Designing a nanobody against an ArnR1-like winged helix protein

The target is a bacterial ArnR1-like winged helix-turn-helix domain-containing protein, and the sequence used here may be just one domain of it.

Target sequence: MPCISSDGSLSAAAKKVMAAMENPIALEAVSASSGLPLYQIRSSVRELVEAGLVAVLGDHYVITEEGRRKLAEQR

Starting nanobody: QVKLQESGGGLVQPGGSLRLSCASSVPVVVLKQSGWYRQAPGKQRELVAGILPPGDPYYADSVKGRFTISRDDAKNTVFLQMNSLTTEDTAVYYCNADDDTADGQYQYWGQGTQVTVSS

Predicted structure:
Amino acid sequence: MPCISSDGSLSAAAKKVMAAMENPIALEAVSASSGLPLYQIRSSVRELVEAGLVAVLGDHYVITEEGRRKLAEQR
Amino acid sequence: QVKLQESGGGLVQPGGSLRLSCASSVPVVVLKQSGWYRQAPGKQRELVAGILPPGDPYYADSVKGRFTISRDDAKNTVFLQMNSLTTEDTAVYYCNADDDTADGQYQYWGQGTQVTVSS
Repeated sequence: MPCISSDGSLSAAAKKVMAAMENPIALEAVSASSGLPLYQIRSSVRELVEAGLVAVLGDHYVITEEGRRKLAEQR
Repeated sequence: QVKLQESGGGLVQPGGSLRLSCASSVPVVVLKQSGWYRQAPGKQRELVAGILPPGDPYYADSVKGRFTISRDDAKNTVFLQMNSLTTEDTAVYYCNADDDTADGQYQYWGQGTQVTVSS
């Protein structure tokens, strides 16, 4: 099930993952804070990075400016 | 292929300063995210500082106010200025960068430079 629909809307899981990434964070910590299982987070993050909504540095992830904009649009 | 090479590590007394350099084989403008990790013996690697445009640089709480990350596009180099060092800053420091161009996402790591803070 994709994180980003063809109309550009974000799934509930994608919104949760992005909300946990205001500062660079490891995915294990995202799992702990969001309650989502790590395998789902890894799948979601791959889509979000490819879409430019999340950035990677090493093993830490952070929401991009475009990601913040997109998340704000999805109230 | 992108290569990152750290330099500037060494032995320094508590309260001292060091400046680490990370030279890139490509223009740093194409490496959108860049930063420094460190790993002390027996510990997990931790993110120390990062440049994650367009926002301000990120710093771990343990180094805020003491460390400064910067980039010099003309020199293709990322720097980490480390002031007020303590023995707990002893670690191998690794430069890391992410190339998120349209062709894909690529992560690059240097081989590391040892920083030892000891009286």

The site centres on target residues A55 to I63, two strands joined by a turn at G58 and D59. Around them lie the target's E22 to P24 loop, T64, and the helical residues V49, E65 and R68.

Every structure and binding effect described here is a computational prediction, not a measurement. Numbering runs sequentially along each chain and follows no antibody scheme. All mutations are in the binder, and each round starts from the parent, the best design so far.

Problem: G50M replaces a CDR2 glycine that only grazes target L57. Is this variant predicted to bind worse than the parent?

Solution: No, it is predicted to bind better, and it becomes the parent. Methionine lies against target P24, L57 and V62, probably filling a hydrophobic space that glycine leaves empty. Binder Q33 also gains a hydrogen bond to the backbone of target V56, while binder L52 shifts from target L57 to A55.

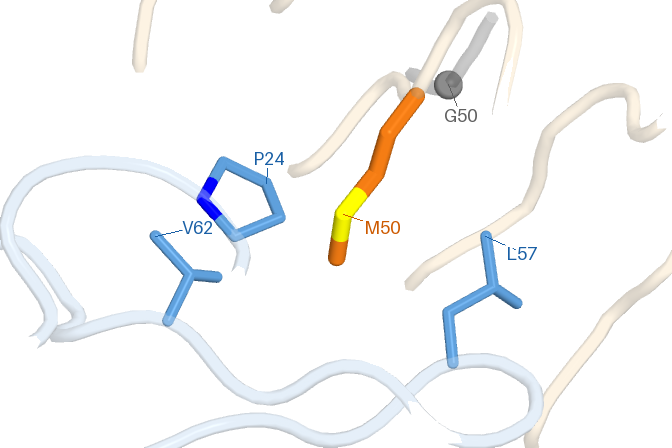
G50M with target P24, L57 and V62, showing the old side chain in gray, the new one in orange and target residues in blue. The close-ups each come from a single predicted structure, whose polar contacts are dashed; the text follows the consensus of the predictions, so the two can differ.

Problem: In CDR1, Q33 touches target V56 and L57 and hydrogen-bonds to the V56 backbone, while Q105 in CDR3 has no steady contact. Which direction does predicted binding move with Q33T/Q105L?

Solution: Upward, and both mutations are kept. Threonine makes the same contacts with a less flexible side chain, and binder L105 has no steady partner. Binder Y37 gains packing on target L57, and binder P54 leaves target E65. Neither mutation can be credited alone.

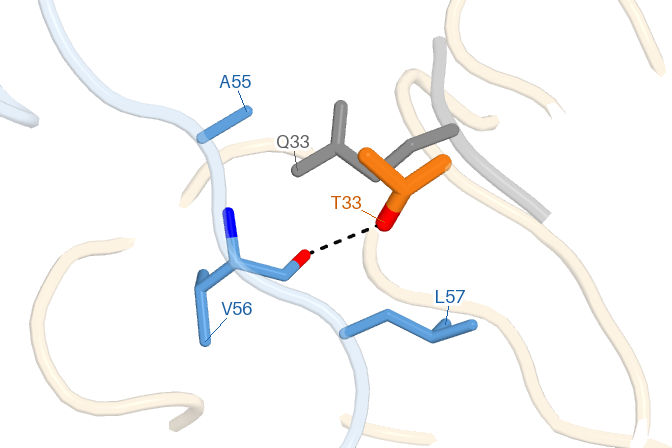
Q33T with target A55, V56 and L57.

Problem: In CDR3, D98 rests on target V56, and T101 brushes target V49 and V56. Does D98V/T101F leave modelled binding intact?

Solution: Yes, and the prediction improves, so both carry forward. Binder V98 touches target V56 and L57, binder L105 now reaches target V49, and the phenylalanine makes no lasting contact. Removing a charge from a nonpolar patch plausibly helps, though the two effects are not separated.

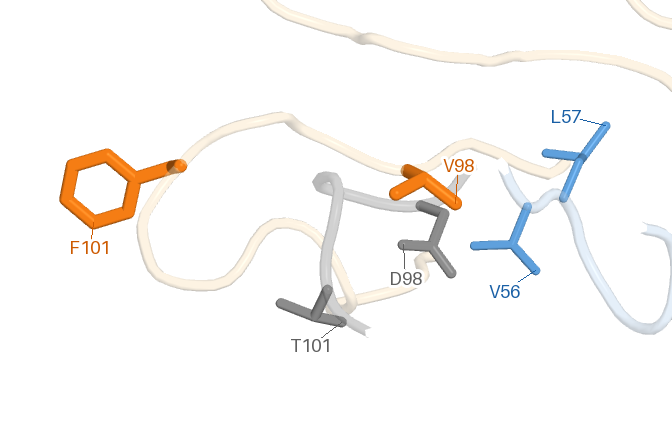
D98V/T101F with target V56 and L57.

Problem: Y58 in CDR2 lies against target N23, P24 and V62 and hydrogen-bonds to R68. Q107 in CDR3 touches target G58 and bonds to its backbone. Is Y58I/Q107N predicted to bind worse than the parent?

Solution: Yes, far worse, so the parent stays. Asparagine preserves the glutamine's contacts, but isoleucine retains only target P24, making the lost tyrosine the likelier cause.

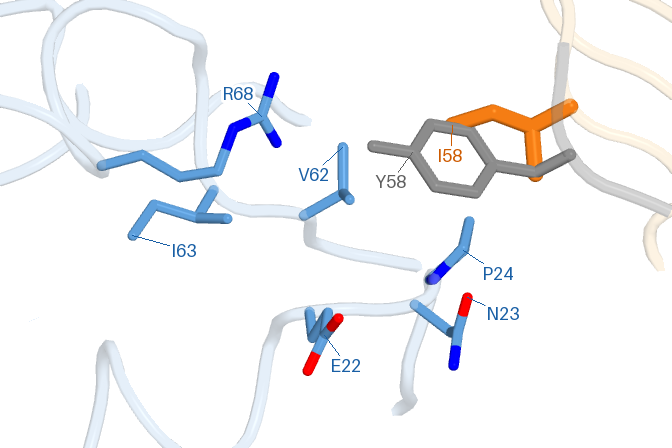
Y58I with target N23, P24, V62 and R68.

Problem: D56E/Y58I lengthens a CDR2 aspartate with no steady contact and again replaces the tyrosine that reaches target R68. Which way does computed binding move?

Solution: Steeply downward. The variant cannot be placed reliably on the target, so there are no new contacts to interpret.

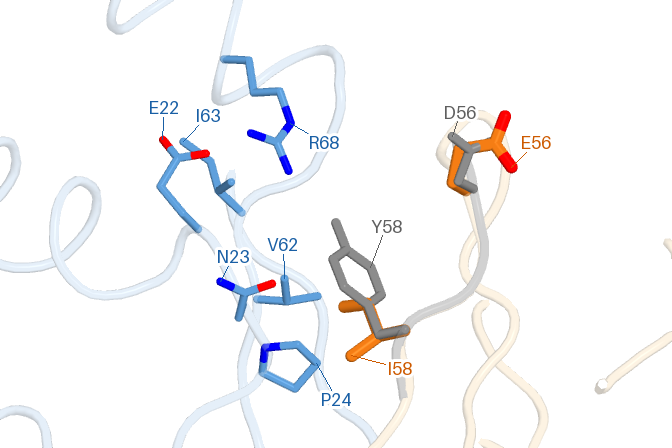
D56E/Y58I laid onto the parent's pose, with target N23, P24, V62 and R68.

Problem: G35 in CDR1 skims target L57, and binder Y58 spans target N23, P24, V62 and R68. Does G35F/Y58H leave predicted binding intact?

Solution: No, it impairs it severely, and no dependable binding geometry emerges. Phenylalanine may crowd target L57, histidine may be a poor substitute for tyrosine, or both.

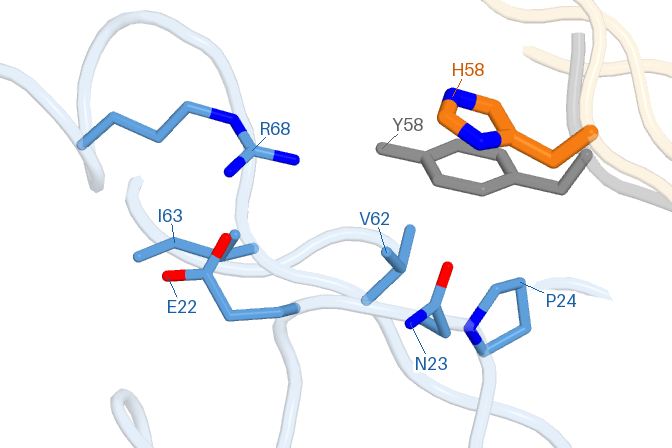
Y58H laid onto the parent's pose, with target N23, P24, V62 and R68.

Problem: In CDR3, N96 touches target L57 and hydrogen-bonds to the G58 backbone, while binder V98 covers target V56 and L57. Is N96Q/V98L expected to bind worse than the parent?

Solution: Yes, much worse, with no trustworthy placement. Each side chain keeps its chemistry and grows by one carbon, which suggests a tight fit at one or both positions.

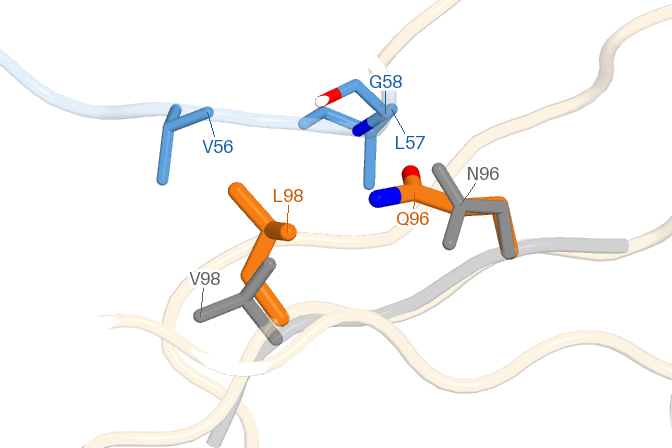
N96Q/V98L laid onto the parent's pose, with target V56, L57 and G58.

Problem: L52 in CDR2 sits on target A55 and T64, and L105 in CDR3 on target V49. Which direction does predicted binding take with L52F/L105P?

Solution: Downward. Phenylalanine touches target A55 and V62, and proline meets target V56. Binder Y58 loses its hold on target V62 and R68, perhaps because the new ring competes for space, although proline could also reshape CDR3.

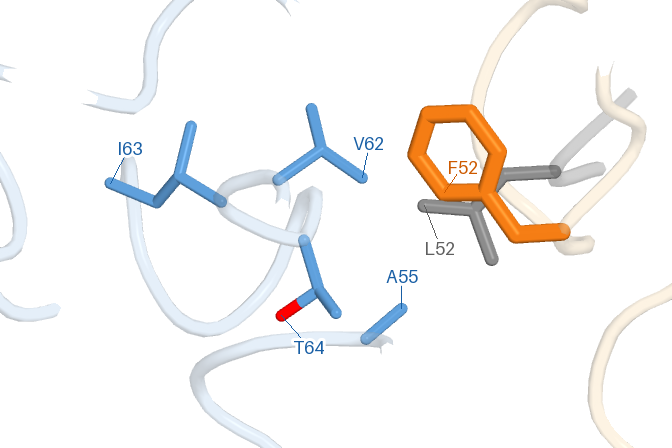
L52F with target A55, V62, I63 and T64.

Problem: L52K/Y58F puts a charge in place of the leucine on target A55 and T64, and removes the hydroxyl that bonds to target R68. Does it leave computed binding intact?

Solution: No, it damages it badly, and the arrangement of the complex is uncertain. Either partial burial of the lysine or loss of the hydrogen bond could be responsible.

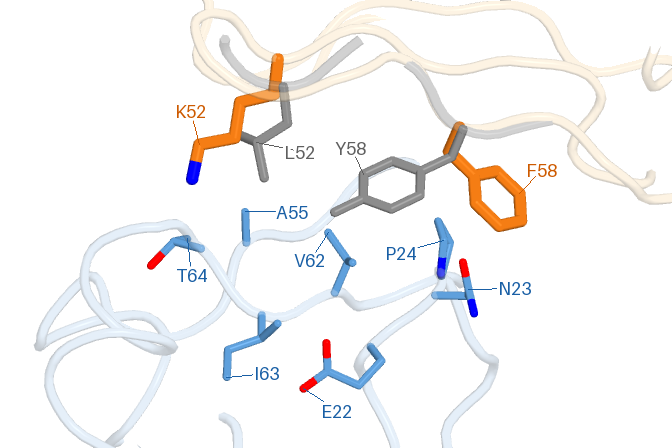
L52K/Y58F laid onto the parent's pose, with target P24, A55, V62 and T64.

Problem: Y58I alone replaces the tyrosine contacting target N23, P24, V62 and R68. Is this variant predicted to bind worse than the parent?

Solution: Yes, far worse. Isoleucine still touches target P24 and V62 but loses N23 and the hydrogen bond to R68. Hydrophobic contact alone appears insufficient here, and this mutation could account for the decline of both earlier pairs containing it.

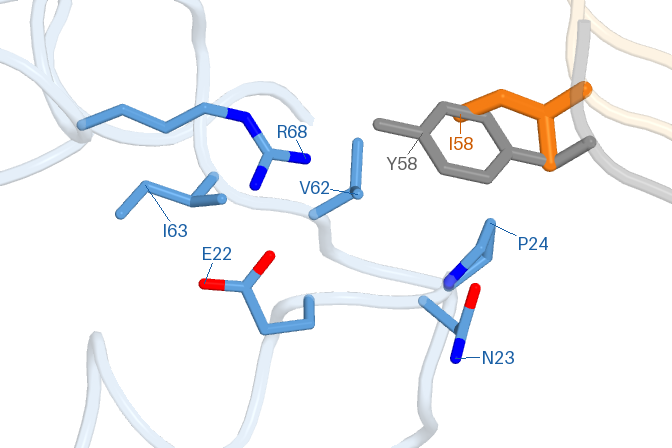
Y58I with target N23, P24, V62 and R68.

Problem: D56 in CDR2 has no steady partner on the target. Which way does modelled binding move with D56E alone?

Solution: Nowhere; it stays about flat, and the parent is retained. Glutamate finds no partner either, which further implicates Y58I in their earlier pairing.

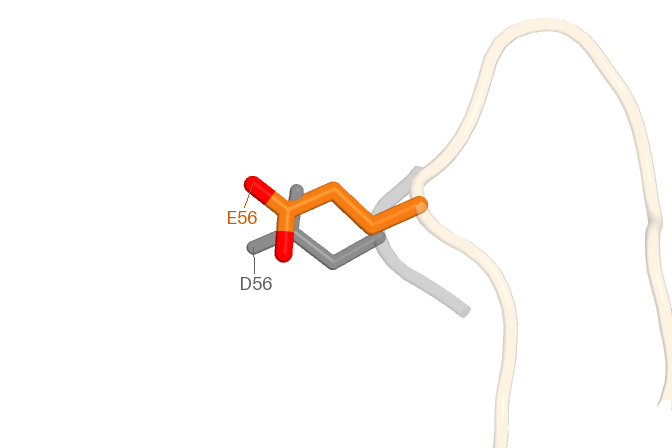
D56E, with no target residue close enough to draw.

Problem: M50G takes away the CDR2 methionine resting on target P24 and L57. Does this reversal leave predicted binding intact?

Solution: No, it weakens it greatly. Glycine hardly reaches target L57, and new contacts there from binder L47 and L52 do not compensate. Binder Y58 also loses target V62 and R68, so methionine may both fill space and support the tyrosine.

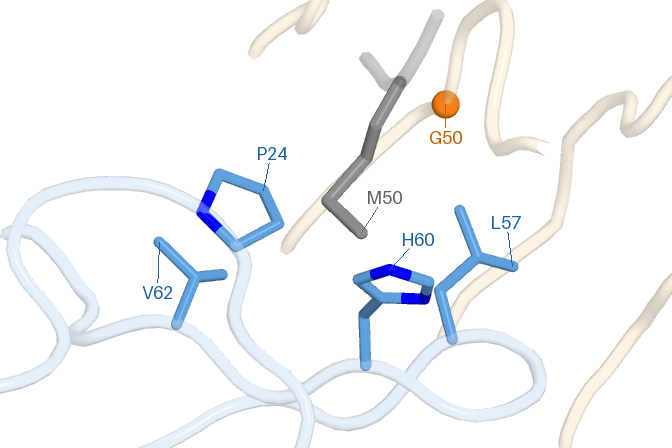
M50G with target P24, L57, H60 and V62.

Problem: V29 in CDR1 makes no lasting target contact. Is V29S expected to bind worse than the parent?

Solution: No, it is roughly equivalent, and it is not adopted. Serine also stays off the target, which probably explains the tolerance.

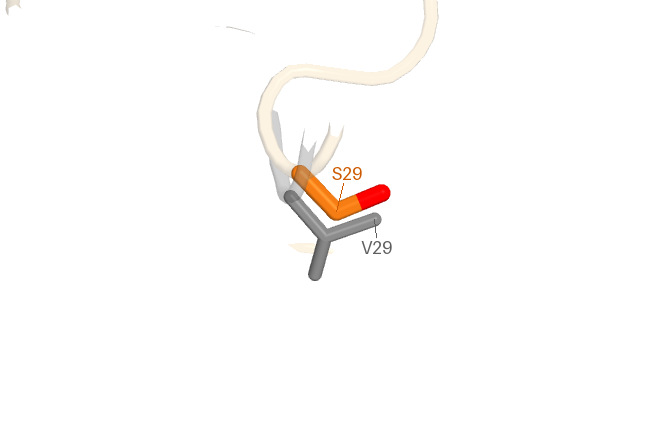
V29S, with no target residue close enough to draw.

Problem: T33 in CDR1 hydrogen-bonds to the backbone of target V56 and touches L57, while G55 in CDR2 grazes target E65. Which direction does computed binding move with T33L/G55S?

Solution: Sharply downward. Leucine touches target A55, V56 and L57 but loses the backbone bond. Serine hydrogen-bonds to target E65 and R68, while binder Y58 loses target V62 and R68. The new contacts seem worth less than those lost, though either mutation could be to blame.

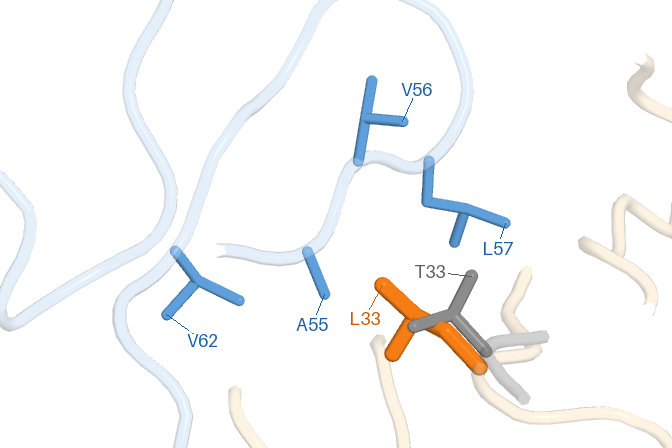
T33L with target A55, V56, L57 and V62.

Problem: V98 in CDR3 nestles against target V56 and L57. Does V98Y leave modelled binding intact?

Solution: No, it impairs it heavily. Tyrosine keeps only target V56, binder L105 loses target V49, and binder Y58 loses target V62 and R68. The ring is probably too large, disturbing the fit across the interface.

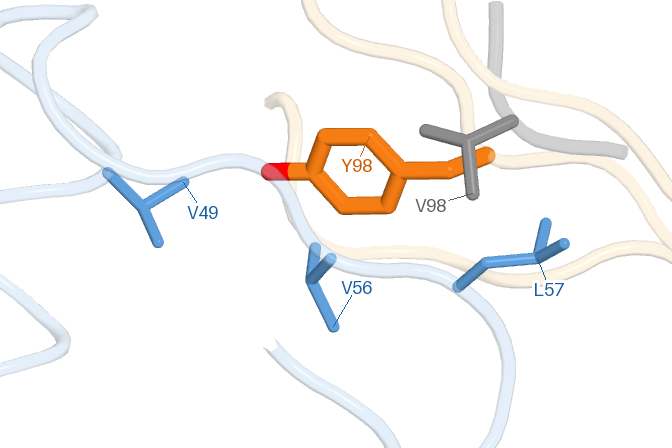
V98Y with target V49, V56 and L57.

Problem: G35K/Y58M changes the CDR1 glycine beside target L57 and the CDR2 tyrosine on target N23, P24, V62 and R68. Is the variant predicted to bind worse than the parent?

Solution: Yes, much worse, and its position on the target is unresolved. Lysine may force bulk and charge against a nonpolar surface, while methionine lacks tyrosine's ring and hydroxyl.

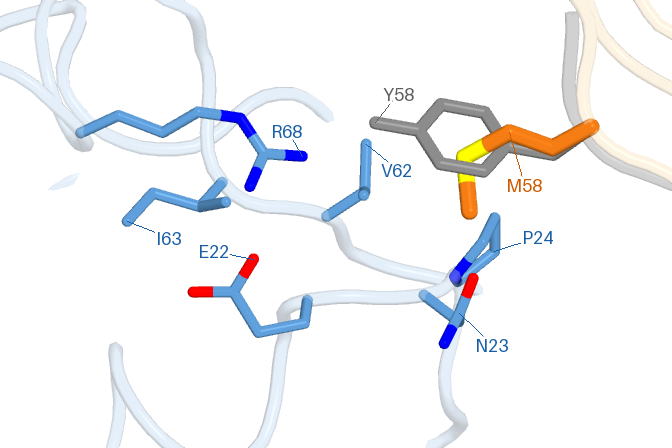
Y58M laid onto the parent's pose, with target N23, P24, V62 and R68.

Problem: L52 in CDR2 contacts target A55 and T64, and A97 in CDR3 just brushes target L57. Which way does predicted binding move with L52V/A97I?

Solution: It stays about level, so the parent stands. Valine keeps target A55, and isoleucine remains marginal. Target V56 loses its hydrogen bond from binder T33 and its packing with binder V98, and the contacts do not explain why this costs so little.

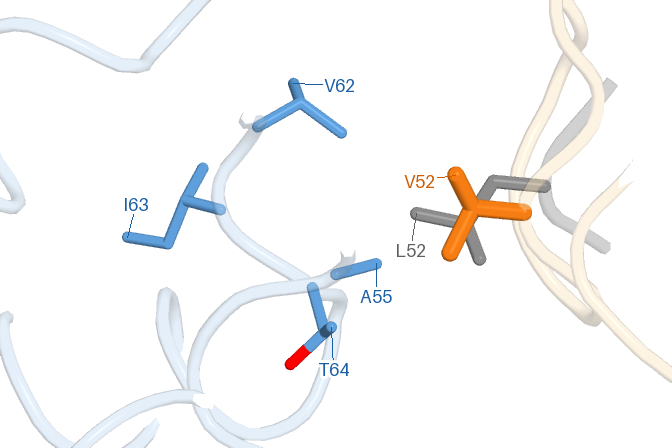
L52V with target A55, V62, I63 and T64.

Problem: P54 in CDR2 leans on target E65. Does P54S leave computed binding intact?

Solution: Yes, essentially untouched, and the parent is kept. Serine still meets target E65. Binder L52 trades target A55 and T64 for V62, binder P53 picks up target T64, and binder Y58 loses target V62, shifts that may cancel out.

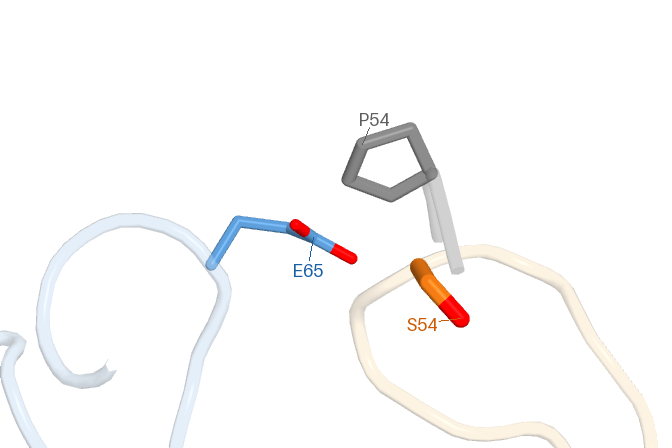
P54S with target E65.

The best design overall carries Q33T/G50M/D98V/T101F/Q105L. It is predicted to bind far better than the starting nanobody, with moderate confidence in the modelled interface.

Final nanobody: QVKLQESGGGLVQPGGSLRLSCASSVPVVVLKTSGWYRQAPGKQRELVAMILPPGDPYYADSVKGRFTISRDDAKNTVFLQMNSLTTEDTAVYYCNAVDDFADGLYQYWGQGTQVTVSS

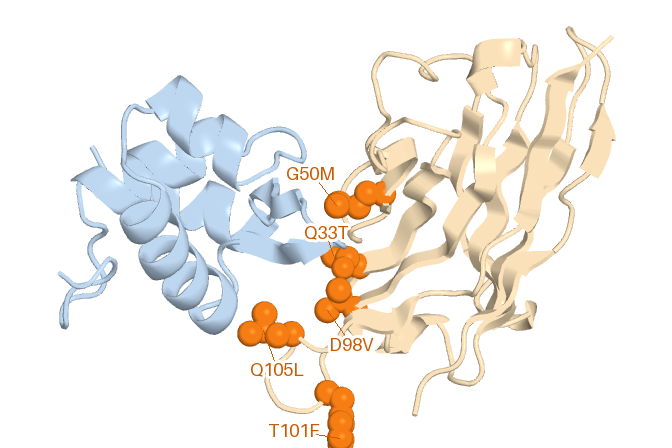
The whole final complex, with the target in pale blue, the binder in pale orange and side chains that differ from the start as orange spheres.

The predictions favor a binder that surrounds target P24, V56 and L57 with well-fitted nonpolar side chains, notably methionine at binder position 50 and a compact valine at 98. They also favor tyrosine at 58, which packs against target N23, P24 and V62 and hydrogen-bonds to R68. Every variant lacking it fares far worse, although only isoleucine is tested alone, and several other losing variants break its bond to target R68.

The favored design also hydrogen-bonds to the target backbone from V56 to D59 through binder T33, Y37, N96 and Q107, with further packing from framework L47 and W109. These individual contributions are not isolated. Binder positions 29, 54, 56 and 97 tolerate the changes tried, and 52 accepts leucine or valine.

The predictions argue against emptying binder position 50, putting a large ring at 98 or replacing the tyrosine at 58. On the weaker evidence of paired mutations, they also discourage bulky residues at 35, phenylalanine or lysine at 52, leucine at 33 and a longer side chain at 96.